Substitutions in a minibinder against a DUF1934 protein

The target was a DUF1934 domain-containing protein from Sporomusaceae. Its binding site consisted mostly of beta strands and their connecting loops, with a mixture of nonpolar, aromatic and polar side chains.

Target sequence: MNTVTIRVKGTQRDGTGEENAIELVTVGHSQVKNGVYYITYQEHVSGMEGSTTLLKIYSEPASLCLVRMGAFEQKQEFIPGEKTYCTYVTPYGSMKMAVATRLLRISRESTQTTEVEVQYDLEINGHWQSANSLLISVGDC

The binder had 63 residues, forming one strand and three helices.

Starting binder sequence: MPYEIRFLSEKDKKHFEKIVKELEKALKKKGFDKKAIKKLAGQALVGFYWGHYSVLKELIKQQ

The predicted pose of the binder on its target:
């Protein structure tokens, strides 16, 4: 298990052409086990305190599974060419989320840097919302 | 542990803050808890899809 810097950049472009982008930078841990690349880090944003984020990066076939455990629980698969689902529940309403993954690319530069790019469409309750991307970079501090 | 979330532009930050304010306004009639709204905003910001405001917009629509 290695200590790593994790950078996650998310972008979203909706039907009006409005674009938004956010970046998270944190420190966490990486491990390869049975050919799967695991990345973990703690969440510290309000509403997620006590939650651990786990990224499972699969190479053949390429896919990504996002899992949140602890105080905020969540699971989302990103599988190229497939639509995958989760239910998002709040005290004020719930919604069915769908992710249609168009592209998932994994790049590794030796043992020091891994990059995952995901491009997907987001649907909520059966209606298209946005074209989104994730860029996940994992490397030495 | 270092943990930093940043908007890539001031425009994005103001857009997010506007949506959160709209959600607070929409829920005011139902006796909303400002702490819960702040937690929900944080969860939407980085929780499911990093930078996703669509969840907050849908919640506003459902009110």
């Amino acid at each position: 298990m290695n200590t790593v810097t994790i950078r996650v950049k998310g972008t979203q472009r909706d039907g009006t052409g409005e674009e938004n982008a956010i970046e998270l930078v944190t420190v966490g841990h990486s491990q390869v086990k049975n050919g799967v690349y695991y990345i973990t880090y703690q969440e510290h944003v309000s509403g997620m305190e006590g939650s651990t984020t786990l990224l499972k990066i699969y190479s053949e076939p390429a896919s990504l599974c996002l899992v949140r455990m602890g105080a905020f629980e969540q699971k989302q698969e990103f599988i190229p060419g497939e639509k995958t689902y989760c239910t998002y529940v709040t005290p004020y309403g719930s919604m069915k989320m769908a992710v249609a993954t168009r592209l998932l690319r994994i790049s590794r530069e030796s043992t020091q840097t891994t990059e995952v790019e995901v491009q997907y469409d987001l649907e909520i309750n059966g209606h298209w919302q946005s074209a989104n991307s994730l860029l996940i970079s994992v490397g030495d501090c | 542990m270092p943990y930093e979330i940043r908007f890539l532009s001031e425009k994005d930050k103001k857009h997010f803050e506007k949506i959160v304010k709209e959600l607070e306004k929409a829920l005011k009639k139902k006796g909303f808890d400002k702490k819960a709204i702040k937690k929900l905003a944080g969860q939407a910001l980085v929780g499911f899809y990093w930078g996703h405001y669509s969840v907050l917009k849908e919640l506003i629509k459902q009110q």

All structures, and all verdicts on whether binding rose, fell or held, were computed rather than measured. Each round altered the parent sequence, meaning the best design so far, and was compared with it. Substitutions always refer to the binder.

Round 1 installed Y49V in the second helix, and the binder was predicted to be far superior. The tyrosine had hydrogen-bonded to target Q76 and lain against target F78, V99 and Y120. The valine sat on a different patch, the nonpolar side chains of target V8, I22 and L24. This change of partners suggests that the segment had repositioned, with the small branched side chain suiting a surface where tyrosine might not fit. Y49V entered the parent sequence.

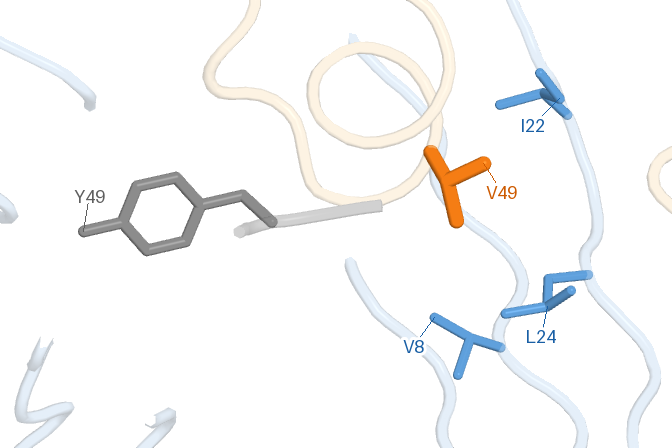
Y49V beside target V8, I22 and L24, with the old binder overlaid on the new pose, the old side chain gray, the new one orange and target residues blue. Each close-up shows one of several predicted models, with close polar atoms joined by dashes; the text follows the consensus of the predictions, so the two can differ.

Owing to L8N/G51E in round 2, the modelled complex weakened greatly. In the loop after the strand, N8 kept the backbone hydrogen bond to target A21 but lost leucine's contact with target K9. G51, between the second and third helices, had only grazed the target, whereas glutamate lay against target M97. A charge beside that nonpolar side chain may have been costly, although neither substitution was tested alone.

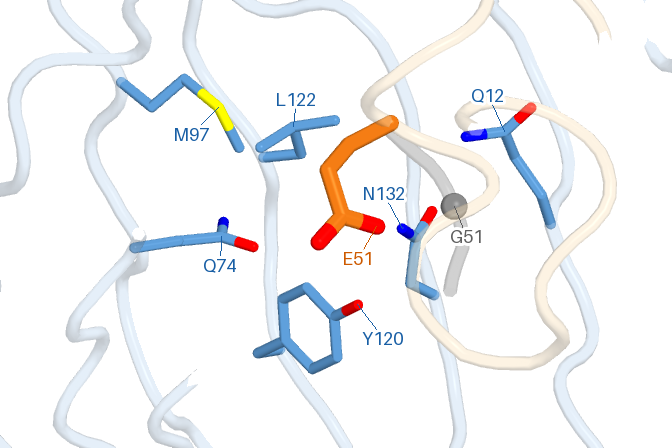
G51E near target M97, Y120, L122 and N132, with the old binder overlaid on the new pose.

The L59Y/Q63I variant of round 3 showed much poorer predicted binding. In the third helix, L59 had rested on target G93, S94 and M95. Tyrosine kept the last of these and shifted toward target T90 and Y92, hydrogen-bonding to the latter's backbone. Terminal Q63 had bonded to that same residue's backbone, but isoleucine found no lasting partner. The new aromatic contacts apparently did not repay what was lost.

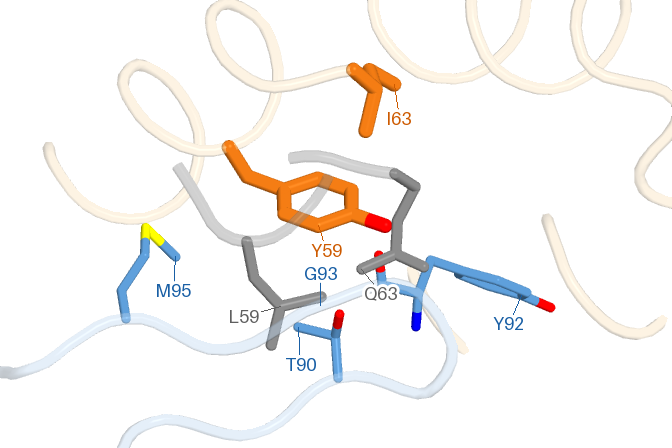
L59Y/Q63I near target T90, Y92, G93 and M95, with the old binder overlaid on the new pose.

For the binder carrying M1E in round 4, predicted association was disfavored relative to the parent sequence. The N-terminal methionine had leaned on target V27, while glutamate only brushed target V27, H29, Q42 and H44. A small nonpolar contact seems to have been given up with no firm replacement at that position.

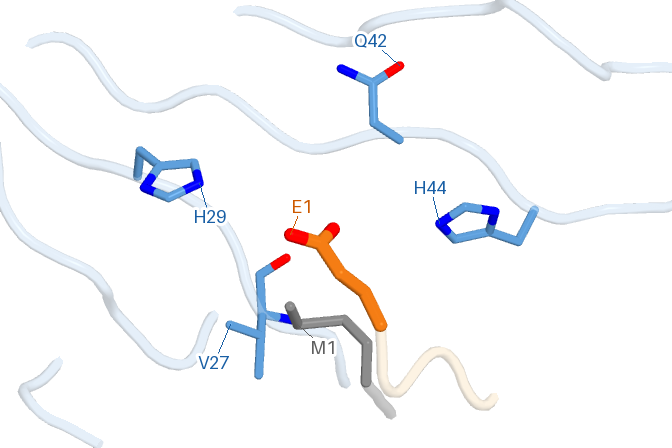
M1E near target V27, H29, Q42 and H44.

In round 5, Y3A/I5E was computed to be strongly affinity-reducing. On the binder's strand, Y3 had touched target L24, T26, Y41, H44 and V45 and hydrogen-bonded to target E43, while I5 covered target I22 and L24. The variant could not be placed reliably, so its contacts are unknown. Removing a large ring while setting a charge against nonpolar residues plausibly undermined the strand's docking.

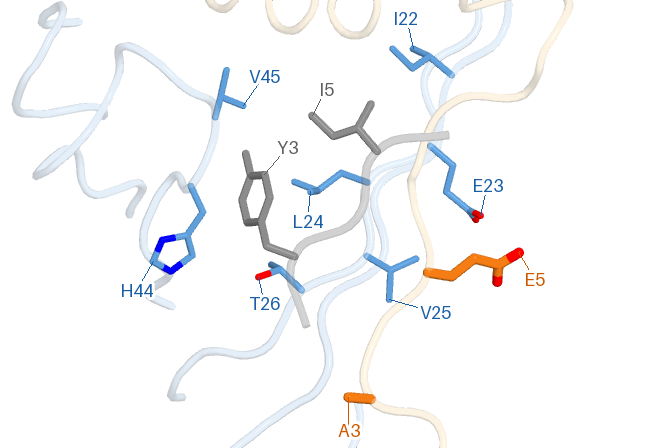
Y3A/I5E overlaid on the earlier design's pose, near target I22, L24, T26, H44 and V45.

Round 6 tried Y3L: a much worse binder, by prediction. Leucine still reached target L24, H44 and V45, but lost target T26, Y41 and E43, including the hydrogen bond. Neighboring binder P2 also lost its backbone pairing with target V27. Hydrophobicity alone therefore appeared insufficient at position 3, where tyrosine offered both a broad ring and a polar tip.

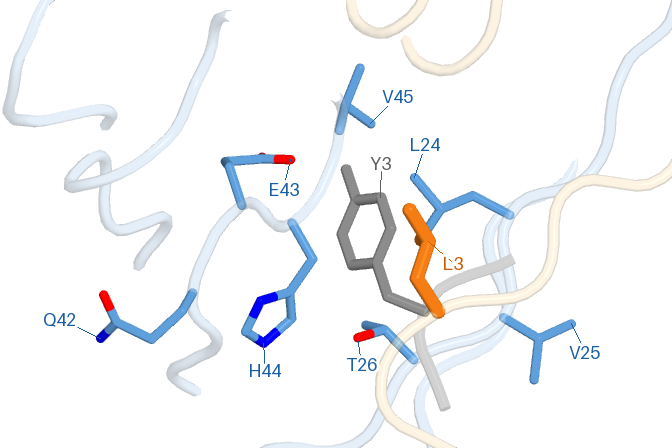
Y3L among target L24, T26, E43, H44 and V45.

With V49L/W50D installed in the second helix in round 7, the binder was expected to be inferior. L49 retained valine's partners and added target E23. W50 had filled a largely nonpolar pocket of target V8, L55, L66, R68, L134 and I136. Aspartate gave up most of that packing, gaining a salt bridge to target R68 and a hydrogen bond to target Q74. Burying a charge carries a desolvation cost, so these bonds were probably a poor trade, though V49L may have contributed.

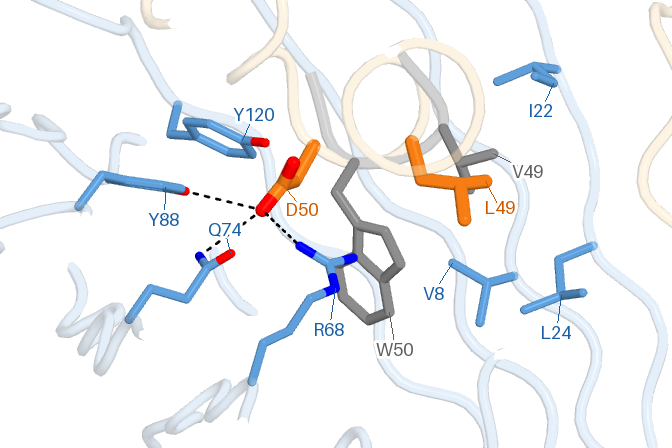
V49L/W50D among target V8, I22, L24, R68, Q74 and Y120.

Owing to K39Q/F48Y in round 8, the modelled complex strengthened. Both positions lay in the second helix. Q39 kept lysine's contact with target G47, and its amide added a hydrogen bond to target Y92. The ring at position 48 stayed on target I22 and exchanged target N20 for Q12. Either the new bond or the better placement of a ring could explain the gain. Both substitutions joined Y49V in the parent sequence.

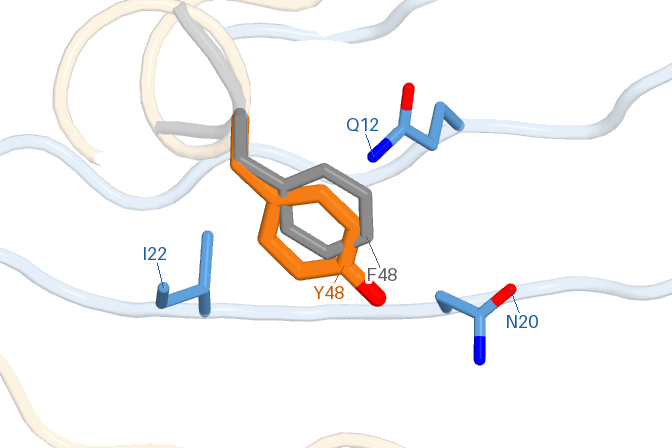
F48Y beside target Q12, N20 and I22.

The M1I/H52K variant of round 9 showed far poorer computed binding. Isoleucine touched target H44, as methionine did in this parent sequence. In the third helix, H52 had hydrogen-bonded to target R68 and Q74 and nestled against target M97 and L122, of which lysine kept only M97. The lost contacts, and perhaps a positive charge near the target's arginine, made H52K the likelier cause.

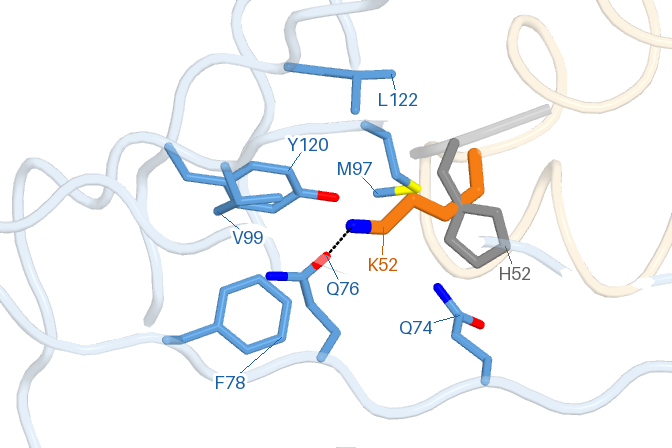
H52K near target Q74, M97, Y120 and L122.

For the binder carrying K38Q/S54L in round 10, association was predicted to be less favorable than for the parent sequence. In the second helix, K38 had lain along target S46 and G47, and glutamine hydrogen-bonded to the first while still touching the second. In the third helix, leucine met target Q129, which serine had only skimmed. These local contacts did not explain the decline.

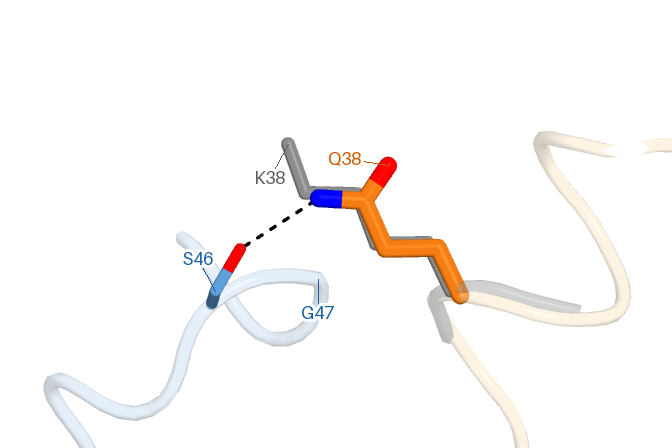
K38Q beside target S46 and G47.

In round 11, L40I/H52F was computed to be roughly affinity-neutral. In the second helix, I40 kept target Y92 and added target F72. Binder F52 lost histidine's hydrogen bonds, but remained against target Q74, M97 and L122 and reached target L66. Set beside the lysine result, this suggested that a ring at position 52 mattered more than its hydrogen bonds, unless L40I masked a loss. The parent sequence was retained.

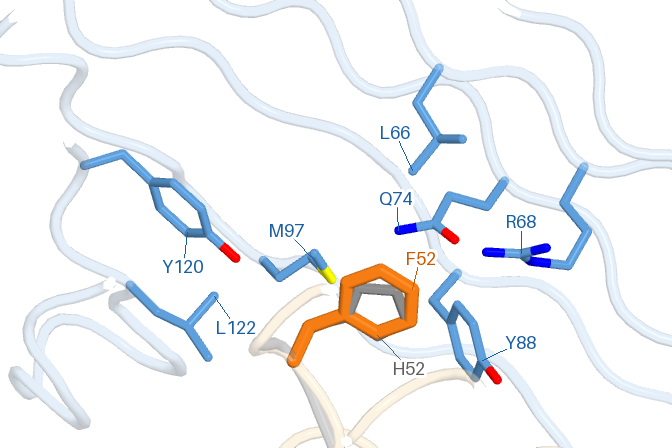
H52F among target L66, R68, Q74, M97 and L122.

Round 12 tried Y3F/R6H in the strand, giving a binder predicted to be worse. H6 preserved arginine's backbone pairing with target E23. F3 preserved all of tyrosine's packing partners but, lacking the hydroxyl, could not hydrogen-bond to target E43. This pointed to a role for the hydroxyl, consistent with Y3L, although a cost from R6H could not be excluded.

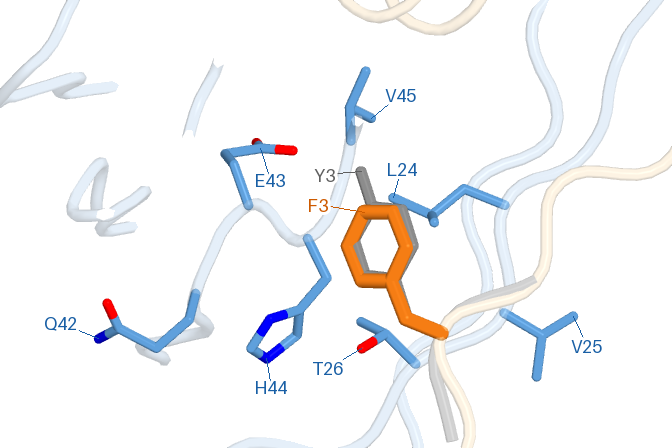
Y3F among target L24, T26, E43, H44 and V45.

With G51W installed in round 13, the modelled binder proved far inferior. Where glycine had made almost no contact, tryptophan pressed against target L66, Q74, Q76, F78, M97, Y120 and L122. Elsewhere, binder Y3 lost target Y41, and binder H15 lost its hydrogen bond to target N20. Since the glutamate variant also fared badly, this loop may need glycine's small size or backbone freedom more than it needs extra contacts.

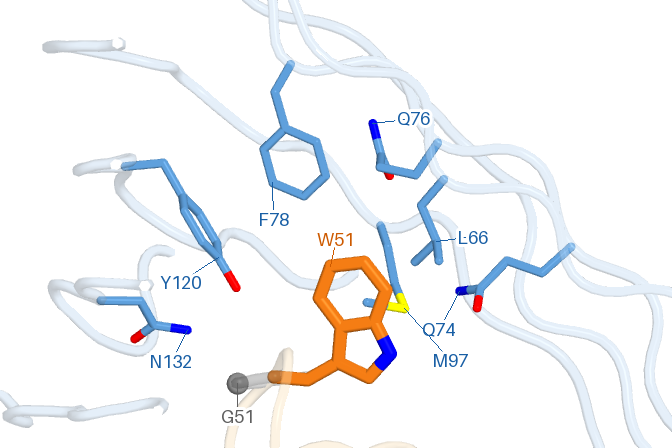
G51W among target L66, Q74, Q76, F78, M97 and Y120.

Owing to E4D in round 14, the complex was predicted to weaken sharply. E4 had paired through its backbone with target V25, and no dependable binding geometry emerged for the variant. That backbone contact does not explain why a shorter side chain mattered. One possibility is that aspartate, which is poorly suited to beta strands, destabilized the paired conformation.

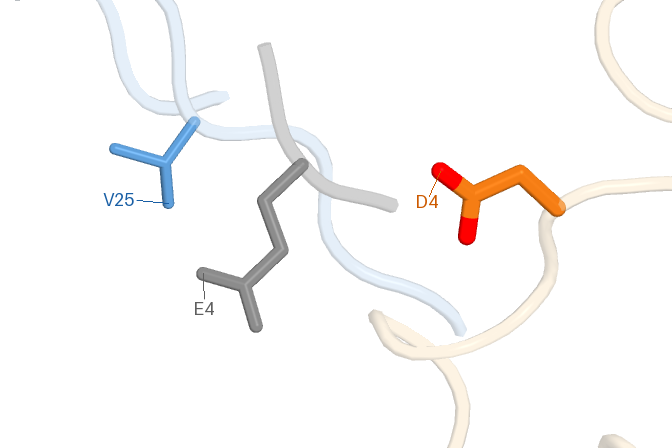
E4D overlaid on the earlier design's pose, beside target V25.

The M1E/Q43A variant of round 15 showed better predicted binding. E1 kept target H44 and added target Q42. In the second helix, A43 gave up glutamine's hydrogen bonds to the target's A71 backbone and Y88 but stayed against target F72, which binder Q39 and L40 now also touched. The small, helix-favoring alanine may have let the helix settle closer. M1E alone had been unfavorable, but in a different parent sequence, so the credit could not be assigned. Both substitutions were carried forward.

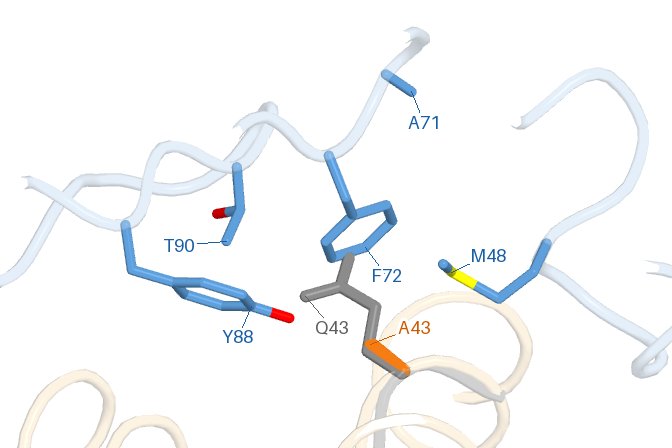
Q43A near target M48, A71, F72, Y88 and T90.

For the binder carrying L8F in round 16, computed association was about on par with the parent sequence. Phenylalanine kept leucine's contacts with target K9 and A21 and added target I22 and E23. This loop position seemed to tolerate a larger nonpolar group without profiting from it, and leucine stayed.

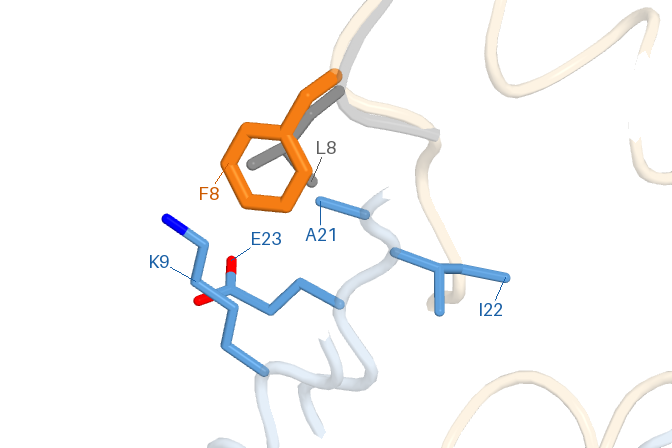
L8F beside target K9, A21, I22 and E23.

In round 17, E4K/E58L was predicted to be essentially affinity-neutral and was not adopted. K4 maintained the backbone pairing with target V25, and L58 in the third helix touched target I124 as glutamate had. Tolerance of lysine but not aspartate suggested that position 4 depended on strand compatibility more than on charge.

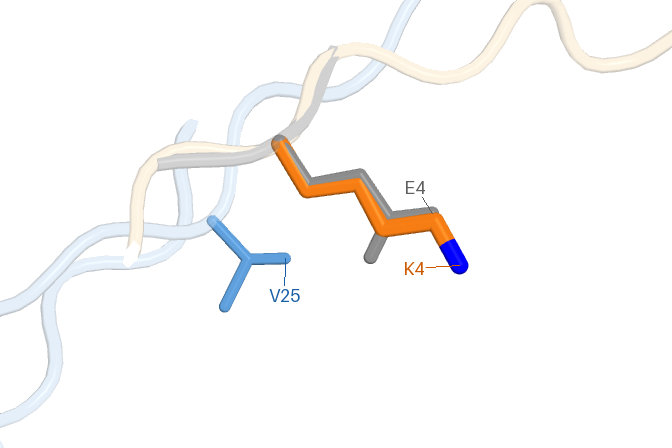
E4K beside target V25.

The best design overall came from round 15 and carried M1E/K39Q/Q43A/F48Y/Y49V. It was predicted to bind far better than the starting design, with a confidently modelled interface.

Final binder sequence: EPYEIRFLSEKDKKHFEKIVKELEKALKKKGFDKKAIKQLAGAALVGYVWGHYSVLKELIKQQ

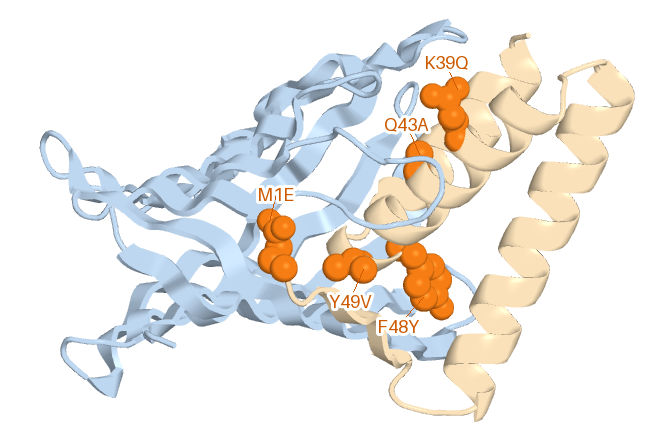
The whole final complex, with the target pale blue, the binder pale orange and the side chains of M1E/K39Q/Q43A/F48Y/Y49V as orange spheres.

Against this target, the predictions favored a binder strand paired with the target backbone from E23 to V27. That strand did best with tyrosine at position 3, a strand-compatible residue such as glutamate or lysine at 4, and probably a nonpolar residue at 5. They also favored a compact valine at 49 against target V8, I22 and L24, tryptophan at 50 in the adjoining pocket, glycine at 51 and a ring at 52, although the evidence for 50 and 52 came from paired substitutions. With the same caution, they favored binder Q39 and a small A43 beside target Y92 and F72, binder Y48 on target Q12 and I22, and binder L59 on target M95.

The predictions argued against aspartate at binder position 4, a smaller side chain at 3, bulk at 51, and charged residues at 5 or 50 through 52. Added contacts alone were a poor guide to predicted binding, which seemed to depend more on side chains that fitted without disturbing the strand pairing or the nonpolar core of the interface.